# Design review: an antibody Fv against Sigma 54 modulation protein

The target is Sigma 54 modulation protein / S30EA ribosomal protein from unclassified Candidatus Accumulibacter.

Target sequence: MRMKIQIQIQVISLPRAAALRRHASAQIKAALLRFPDIVESVSVQLSDITGPDRGGVDKLCRTVIRFRHSALWLIEELGSDMHQVIDRAANRVQECVSRQASCRPT

Starting Fv, with heavy (HC) and light (LC) chains each numbered sequentially: VH: EVQLQQSGAELVKPGASVKLSCKASGYDITFNPMYWVKQRPGQGPEWIGEIFALFDSTKFNEKFKSKATLTVDKSSSTAYIQLSSLTSEDSAVYYCSSFILTSRDNPFYIYWGQGTTLTVSS VL: DVVMTQTPKFLLVSAGDRVTITCKASQSVSNYLAWYQQKPGQSPKLLIYYASNRATGVPDRFTGSGYGTDFTFTISAVQAEDLAVYFCQQLYSLPWTFGGGTKLEIK

The two are predicted to dock like this:
């Protein structure tokens, strides 16, 4: 029986939140597809950094992966286009998960 | 600024229960696990358990599973640990800690409250 | 539970000395190992995460290394302000267990 992966996407003060949640969810699910049994949960926070003088580089995606062995892994991507930021974050999720699947400790 | 502010010292009698609080500010308390640590003098710290309110999930060190109850009040941004059936072995400093994802210049950070001293004395 | 064996338990050194502290895990924890500093009367402060990465604002004299079961924490030139207890914590599997600590005193 496959265990379900809990995925939560939090969108903070960004327009078109429903579309962003849908895109992030789809990208995270795709990143996890080949490794259904090693991840317990993925938390994603999408935000706009309202700091001084960032130019157009102000979109942040923070991702926490909880593995079933209970280890945590943090991935952060920053950029000017939230869809591109999400896509880069998902690629790093896939790389992280595939490494953990290949390098299981005893 | 992220802060975890814990409640004041407690002096209680054996057999009682006590509820300690940890108020989070500067981030969403539900987005990350909040965990609790017991530290007695001359001993290494012990991880008690965690609550991950976003997923309505708790996990415990088996040693503390019947001793501790963890809750979060989202509206007040406060986590709680309740310790039951107190004995002198429960006398310690108790810390809350959180894994925080709110700073762009510090993408992985574990924060600690200042600790609450619990003394169980007859 | 993963047992973290930390040595030494106590160090008395002079300012400028190099300090080395080790933690050994009873089973592999990959690189999921943190090092903390706890000054008297204070809560723990994170120094090193993922075995070798310095937390923001932590001076270059603090370093960590290791993978799997054997981990080393080094202070390259101890300063008076480094008086503290130091301990490791594995963050690989629950419960997240700590080393017993090393008390560092400076002459």

All structures and effects on binding described here are computed predictions, not measurements.

## Charged residues of HC CDR2

The first candidate makes HC Glu50Ile in the starting design, which is the baseline until replaced. HC Glu50 forms a salt bridge with target Arg66. The predicted effect is strongly negative. No reliable pose emerges, probably because isoleucine leaves the arginine without a countercharge.

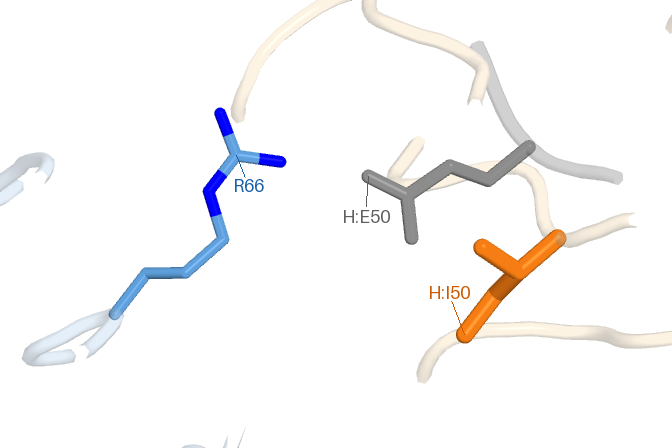
HC Glu50Ile beside target Arg66, with the old side chain gray, the new one orange and the target blue. The close-ups each come from a single predicted structure, whose polar contacts are dashed; only those that persist from model to model count as bonds in the text.

HC Lys59Tyr replaces a lysine that pairs with target Glu40 but lies near the like-charged target Arg66. It is predicted to be very harmful. The binding mode becomes uncertain, suggesting that the salt bridge outweighs any repulsion.

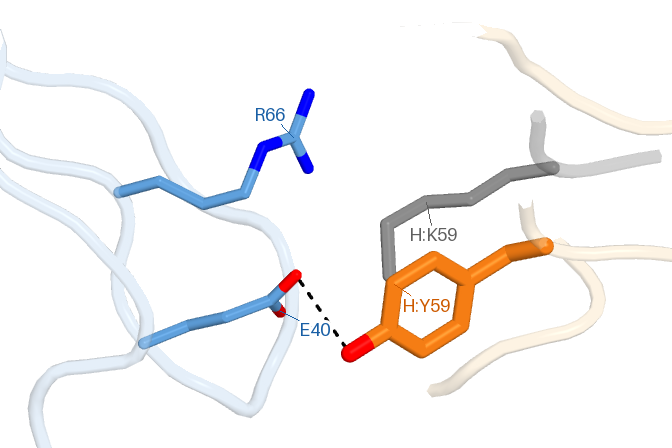
HC Lys59Tyr with target Glu40 and Arg66.

## The CDR3 loops and HC aromatic residues

LC Leu91Pro and Ser93Asn together alter CDR3, where the leucine grazes target Ser70 and Ala71, and the serine target His69 and Ser70. The predicted effect is negative. Both positions lose their faint contact with Ser70. Proline may distort the loop, though either substitution could be responsible.

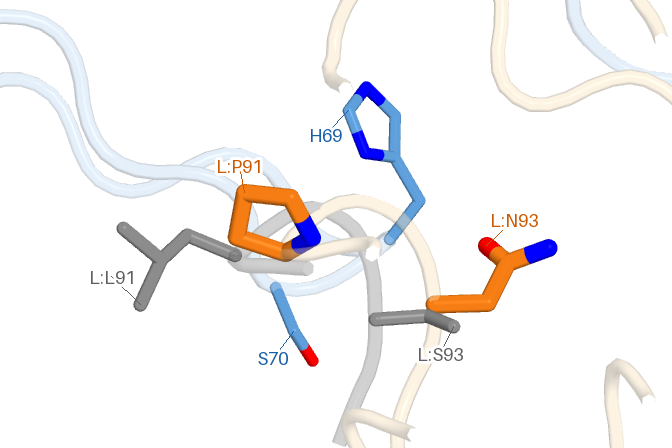
LC Leu91Pro and Ser93Asn with target His69 and Ser70.

HC Phe31Tyr adds a hydroxyl to a CDR1 ring lying against target Gln10, Ser43, Val44 and Gln45. This is predicted to be very harmful. The Fv cannot be placed with confidence, perhaps because the hydroxyl finds neither room nor a partner.

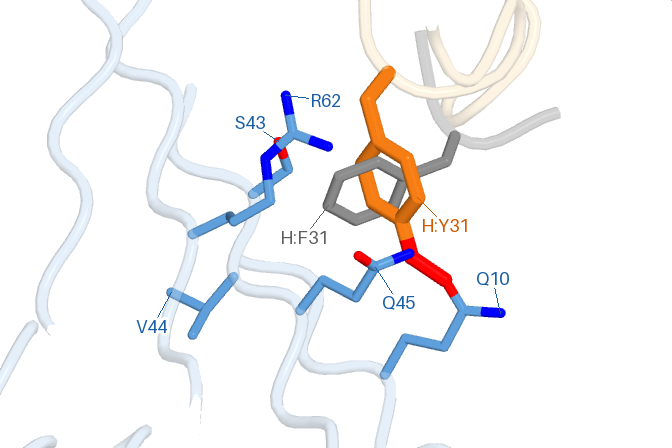
HC Phe31Tyr with target Gln10, Ser43, Val44, Gln45 and Arg62.

In HC CDR3, Phe99Ile is combined with Ser103Ala. The phenylalanine brushes target Leu72, and the serine target Arg62 and Glu76. The pair is predicted to be harmful. Isoleucine keeps its marginal contact, while alanine has no lasting one. These small differences do not identify the cause.

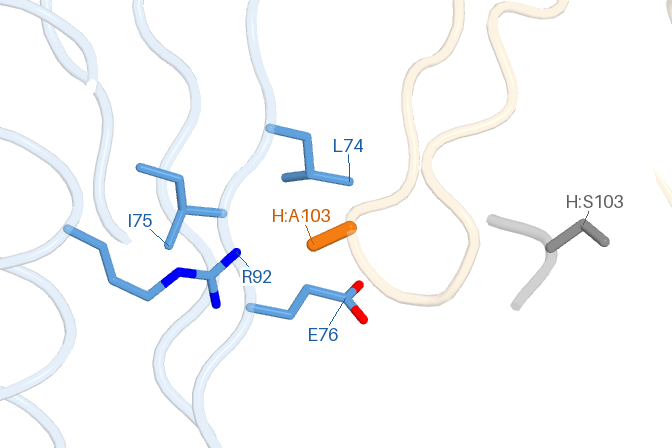
HC Ser103Ala with target Leu74, Ile75, Glu76 and Arg92, the old binder overlaid on the new pose.

HC Phe55Val shrinks a CDR2 residue resting on target Gln6, Gln8 and Ser41. The predicted effect is strongly negative. No dependable pose remains; valine is probably too short to cover these strands.

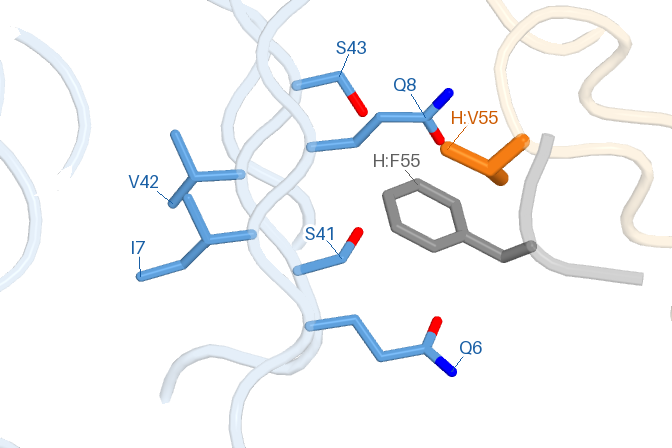
HC Phe55Val with target Gln6 to Gln8 and Ser41 to Ser43.

## LC CDR3 around target Ser70

LC Leu94Phe replaces a leucine packed against target Ser70. It is predicted to be helpful and enters the baseline. The ring keeps that contact, and HC Lys59 no longer sits close to target Arg66. Fuller packing or reduced repulsion may explain the gain.

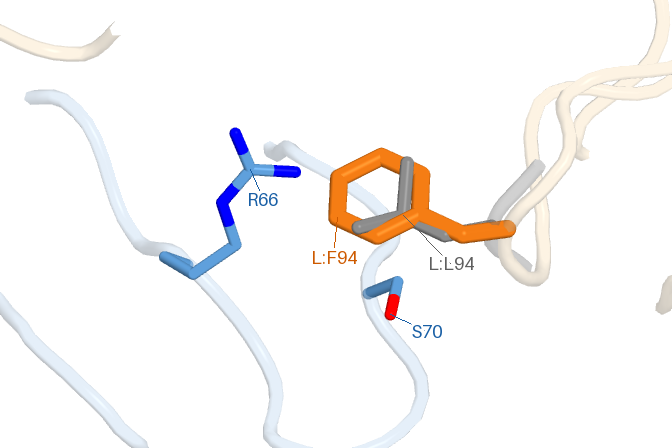
LC Leu94Phe with target Arg66 and Ser70.

LC Trp96Phe trims a ring that contacts target Leu72. The predicted effect is roughly neutral, and tryptophan stays. Phenylalanine leans on target Ser70 instead, possibly an even trade.

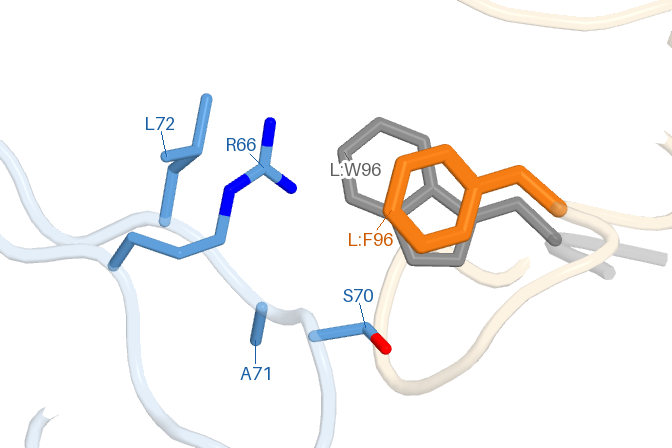
LC Trp96Phe with target Arg66, Ser70, Ala71 and Leu72.

## Loops across the target's strands

HC Phe55Leu comes with HC Thr102Glu. In this baseline the phenylalanine covers target Gln6, Gln8, Ser41 and Ser43, while the threonine's backbone hydrogen-bonds to target Arg62. The candidate is predicted to be very harmful and yields no trustworthy pose. Losing the ring would fit the valine result, but the glutamate may also contribute.

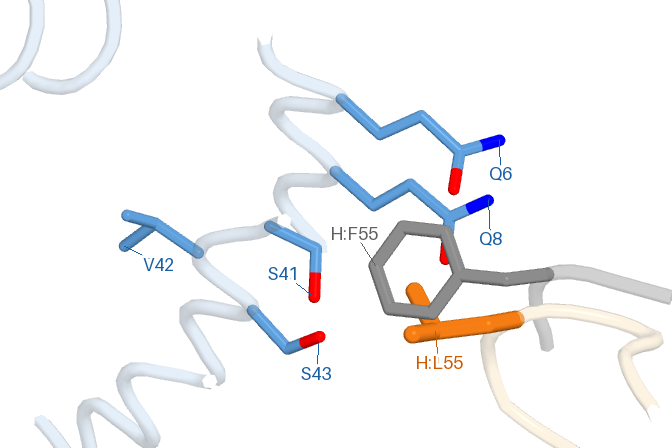
HC Phe55Leu with target Gln6, Gln8 and Ser41 to Ser43.

HC Pro107Lys and LC Phe94Tyr change a proline that skims target Glu76 and the ring on target Ser70. Their predicted effect is strongly negative, leaving the pose unresolved. A looser HC CDR3 or a poorly accommodated hydroxyl could be the cause.

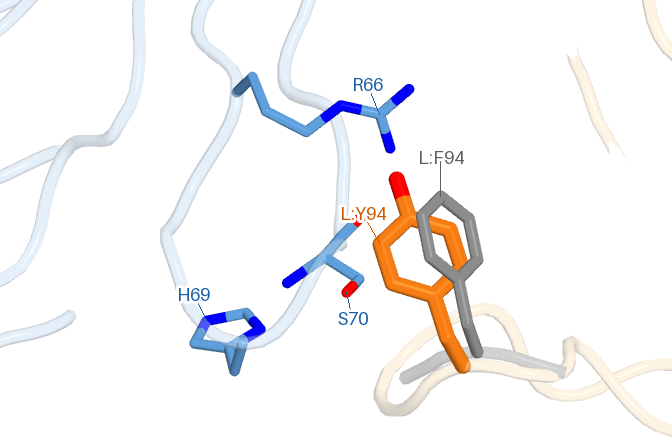
LC Phe94Tyr with target Arg66, His69 and Ser70, the variant overlaid on the earlier pose.

HC Phe99Leu and Phe108Tyr alter CDR3 rings that both lie against target Leu74, with HC Phe99 also on target Leu72. The predicted effect is positive, and both are carried forward. Neither new residue holds a steady contact, but the pose shifts. HC Phe52 gains target Leu72, and HC Leu54 gains target Ser43 and Val64. Meanwhile HC Asp28 loses its hydrogen bond to target Gln10, and HC Phe31 leaves target Ser43 and Val44. The benefit plausibly comes from reseating HC CDR2 on hydrophobic surface, and cannot be assigned to either substitution alone.

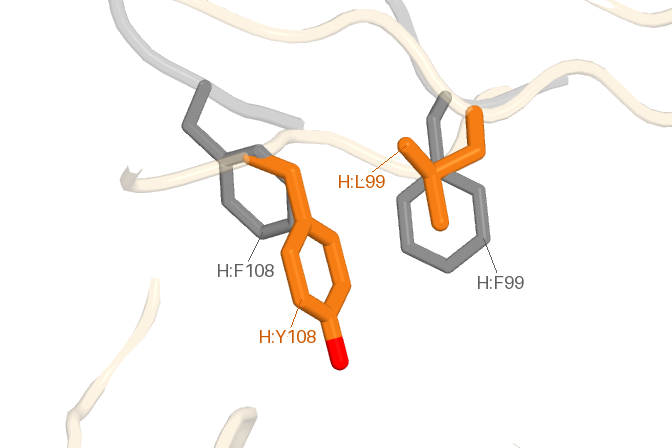
HC Phe99Leu and Phe108Tyr, the old binder overlaid on the new pose, with no target residue near enough to draw.

HC Leu54Asp puts a charge where leucine now meets target Ser43 and Val64. It is predicted to be very harmful. Aspartate hydrogen-bonds to Ser43, but both it and HC Phe55 lack packing against Val64, and LC Leu91 loses a backbone hydrogen bond to target Ser70. The new bond probably cannot repay the loss of hydrophobic cover.

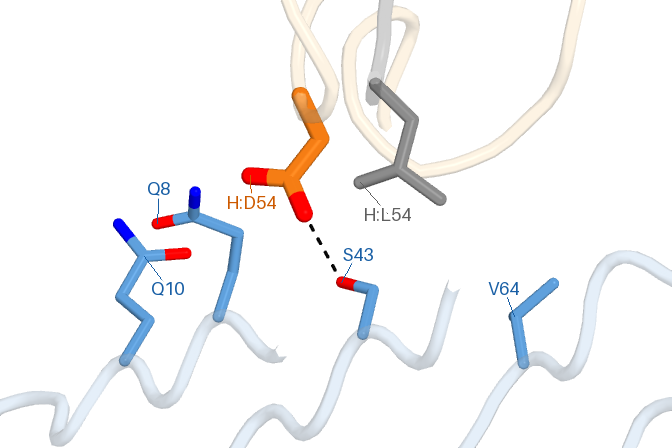
HC Leu54Asp with target Gln8, Gln10, Ser43 and Val64.

## LC CDR1 and CDR3

LC Tyr32Val is paired with the reversion LC Phe94Leu. The tyrosine touches target His69 and Ala71 and hydrogen-bonds to target Gln100; the phenylalanine now spans target Arg66 and Ser70. The predicted effect is strongly negative. Valine makes no stable contact, leucine keeps only Ser70, and a shifted pose costs HC Leu54 and Phe55 some packing. The LC rings may help orient the whole Fv.

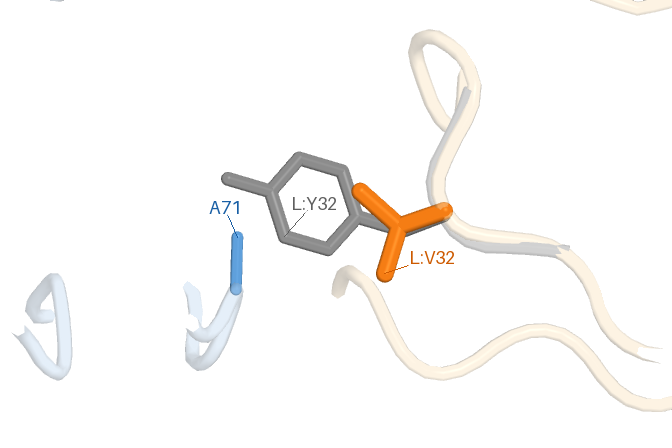
LC Tyr32Val with target Ala71, the old binder overlaid on the new pose.

LC Phe94Leu alone removes the ring from target Arg66 and Ser70. This is predicted to be harmful, though less so than the pair, implying that LC Tyr32 matters too. Leucine retains only Ser70 and the pose moves. HC Phe31 and Leu54 return to earlier contacts, while HC Phe52 loses target Leu72 and HC Leu54 loses target Ser43 and Val64. The ring seems to support the newer seating.

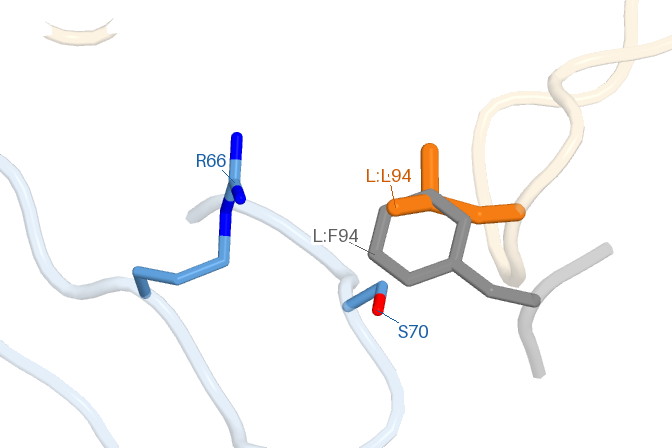
LC Phe94Leu with target Arg66 and Ser70.

## HC CDR3 and CDR2

HC Tyr109Pro changes a CDR3 residue with no persistent target contact. The predicted effect is positive, making this the baseline. Proline also stays off the target, but HC Leu101 gains target Val64, and HC Tyr108 now rests on target Trp73 and hydrogen-bonds to the backbone of target Leu74. Proline probably holds the loop in a shape that presents these residues.

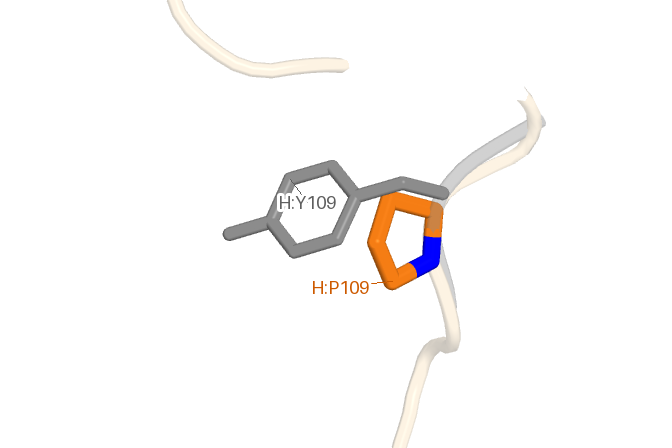
HC Tyr109Pro, with no target residue near enough to draw.

HC Leu54Phe enlarges a residue that sits on target Ser43 and Val64 and hydrogen-bonds through its backbone to target Gln8. The substitution is predicted to be harmful. The ring keeps that packing and adds target Gln45, the backbone bond moves to Ser43, and HC Phe52 reaches Val64. The added packing does not explain the loss; the bulk may displace the loop.

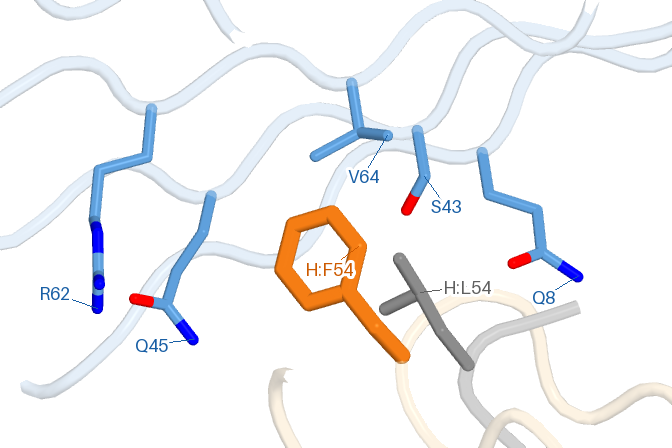
HC Leu54Phe with target Gln8, Ser43, Gln45, Arg62 and Val64.

HC Asn106Met replaces an asparagine lying against target Trp73. It is predicted to be harmless, with no clear gain, so asparagine stays. Methionine keeps the contact while HC Tyr108 stops packing against target Leu74, which may offset any hydrophobic benefit.

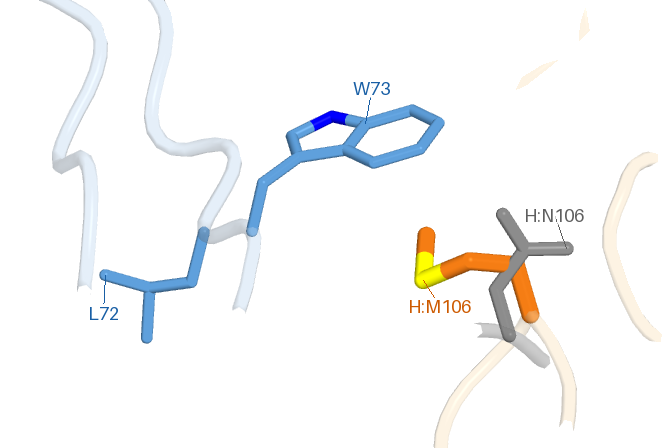
HC Asn106Met with target Leu72 and Trp73.

## The whole interface

The best design carries LC Leu94Phe and HC Phe99Leu, Phe108Tyr and Tyr109Pro. Its predicted binding is far better than the starting design's, and its interface is modelled with confidence.

Its sequence: VH: EVQLQQSGAELVKPGASVKLSCKASGYDITFNPMYWVKQRPGQGPEWIGEIFALFDSTKFNEKFKSKATLTVDKSSSTAYIQLSSLTSEDSAVYYCSSLILTSRDNPYPIYWGQGTTLTVSS VL: DVVMTQTPKFLLVSAGDRVTITCKASQSVSNYLAWYQQKPGQSPKLLIYYASNRATGVPDRFTGSGYGTDFTFTISAVQAEDLAVYFCQQLYSFPWTFGGGTKLEIK

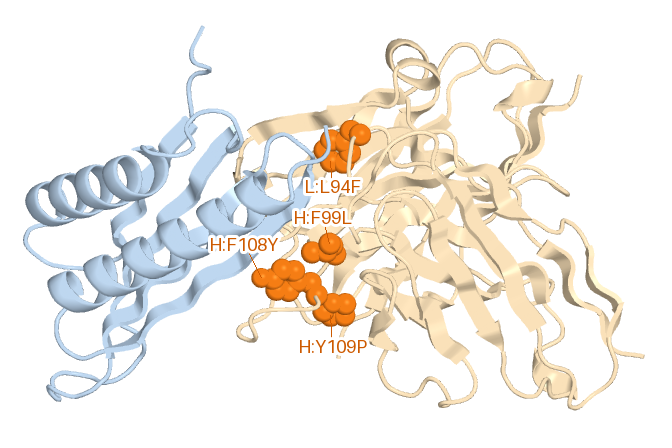
The final complex, with the target pale blue, the binder pale orange and side chains that differ from the start as orange spheres.

The predictions favor hydrophobic cover over the target's strands, flanked by salt bridges from HC Glu50 to target Arg66 and from HC Lys59 to target Glu40. Around target Val64, they prefer phenylalanine at HC 31 and 55 and a medium-sized nonpolar leucine at HC 54. On the LC side they favor aromatic residues: Tyr32 against target Ala71 and Gln100, and Phe94 against target Arg66 and Ser70.

In HC CDR3, the preferred set is Leu99 with Tyr108, plus Pro109, which appears to shape the loop against target Trp73 and Leu74. LC 96 tolerates phenylalanine, and HC 106 methionine.

The predictions argue against breaking either salt bridge, adding a hydroxyl at HC 31, placing aspartate or a bulky ring at HC 54, or swapping the rings at HC 55, LC 32 and LC 94 for smaller aliphatic side chains.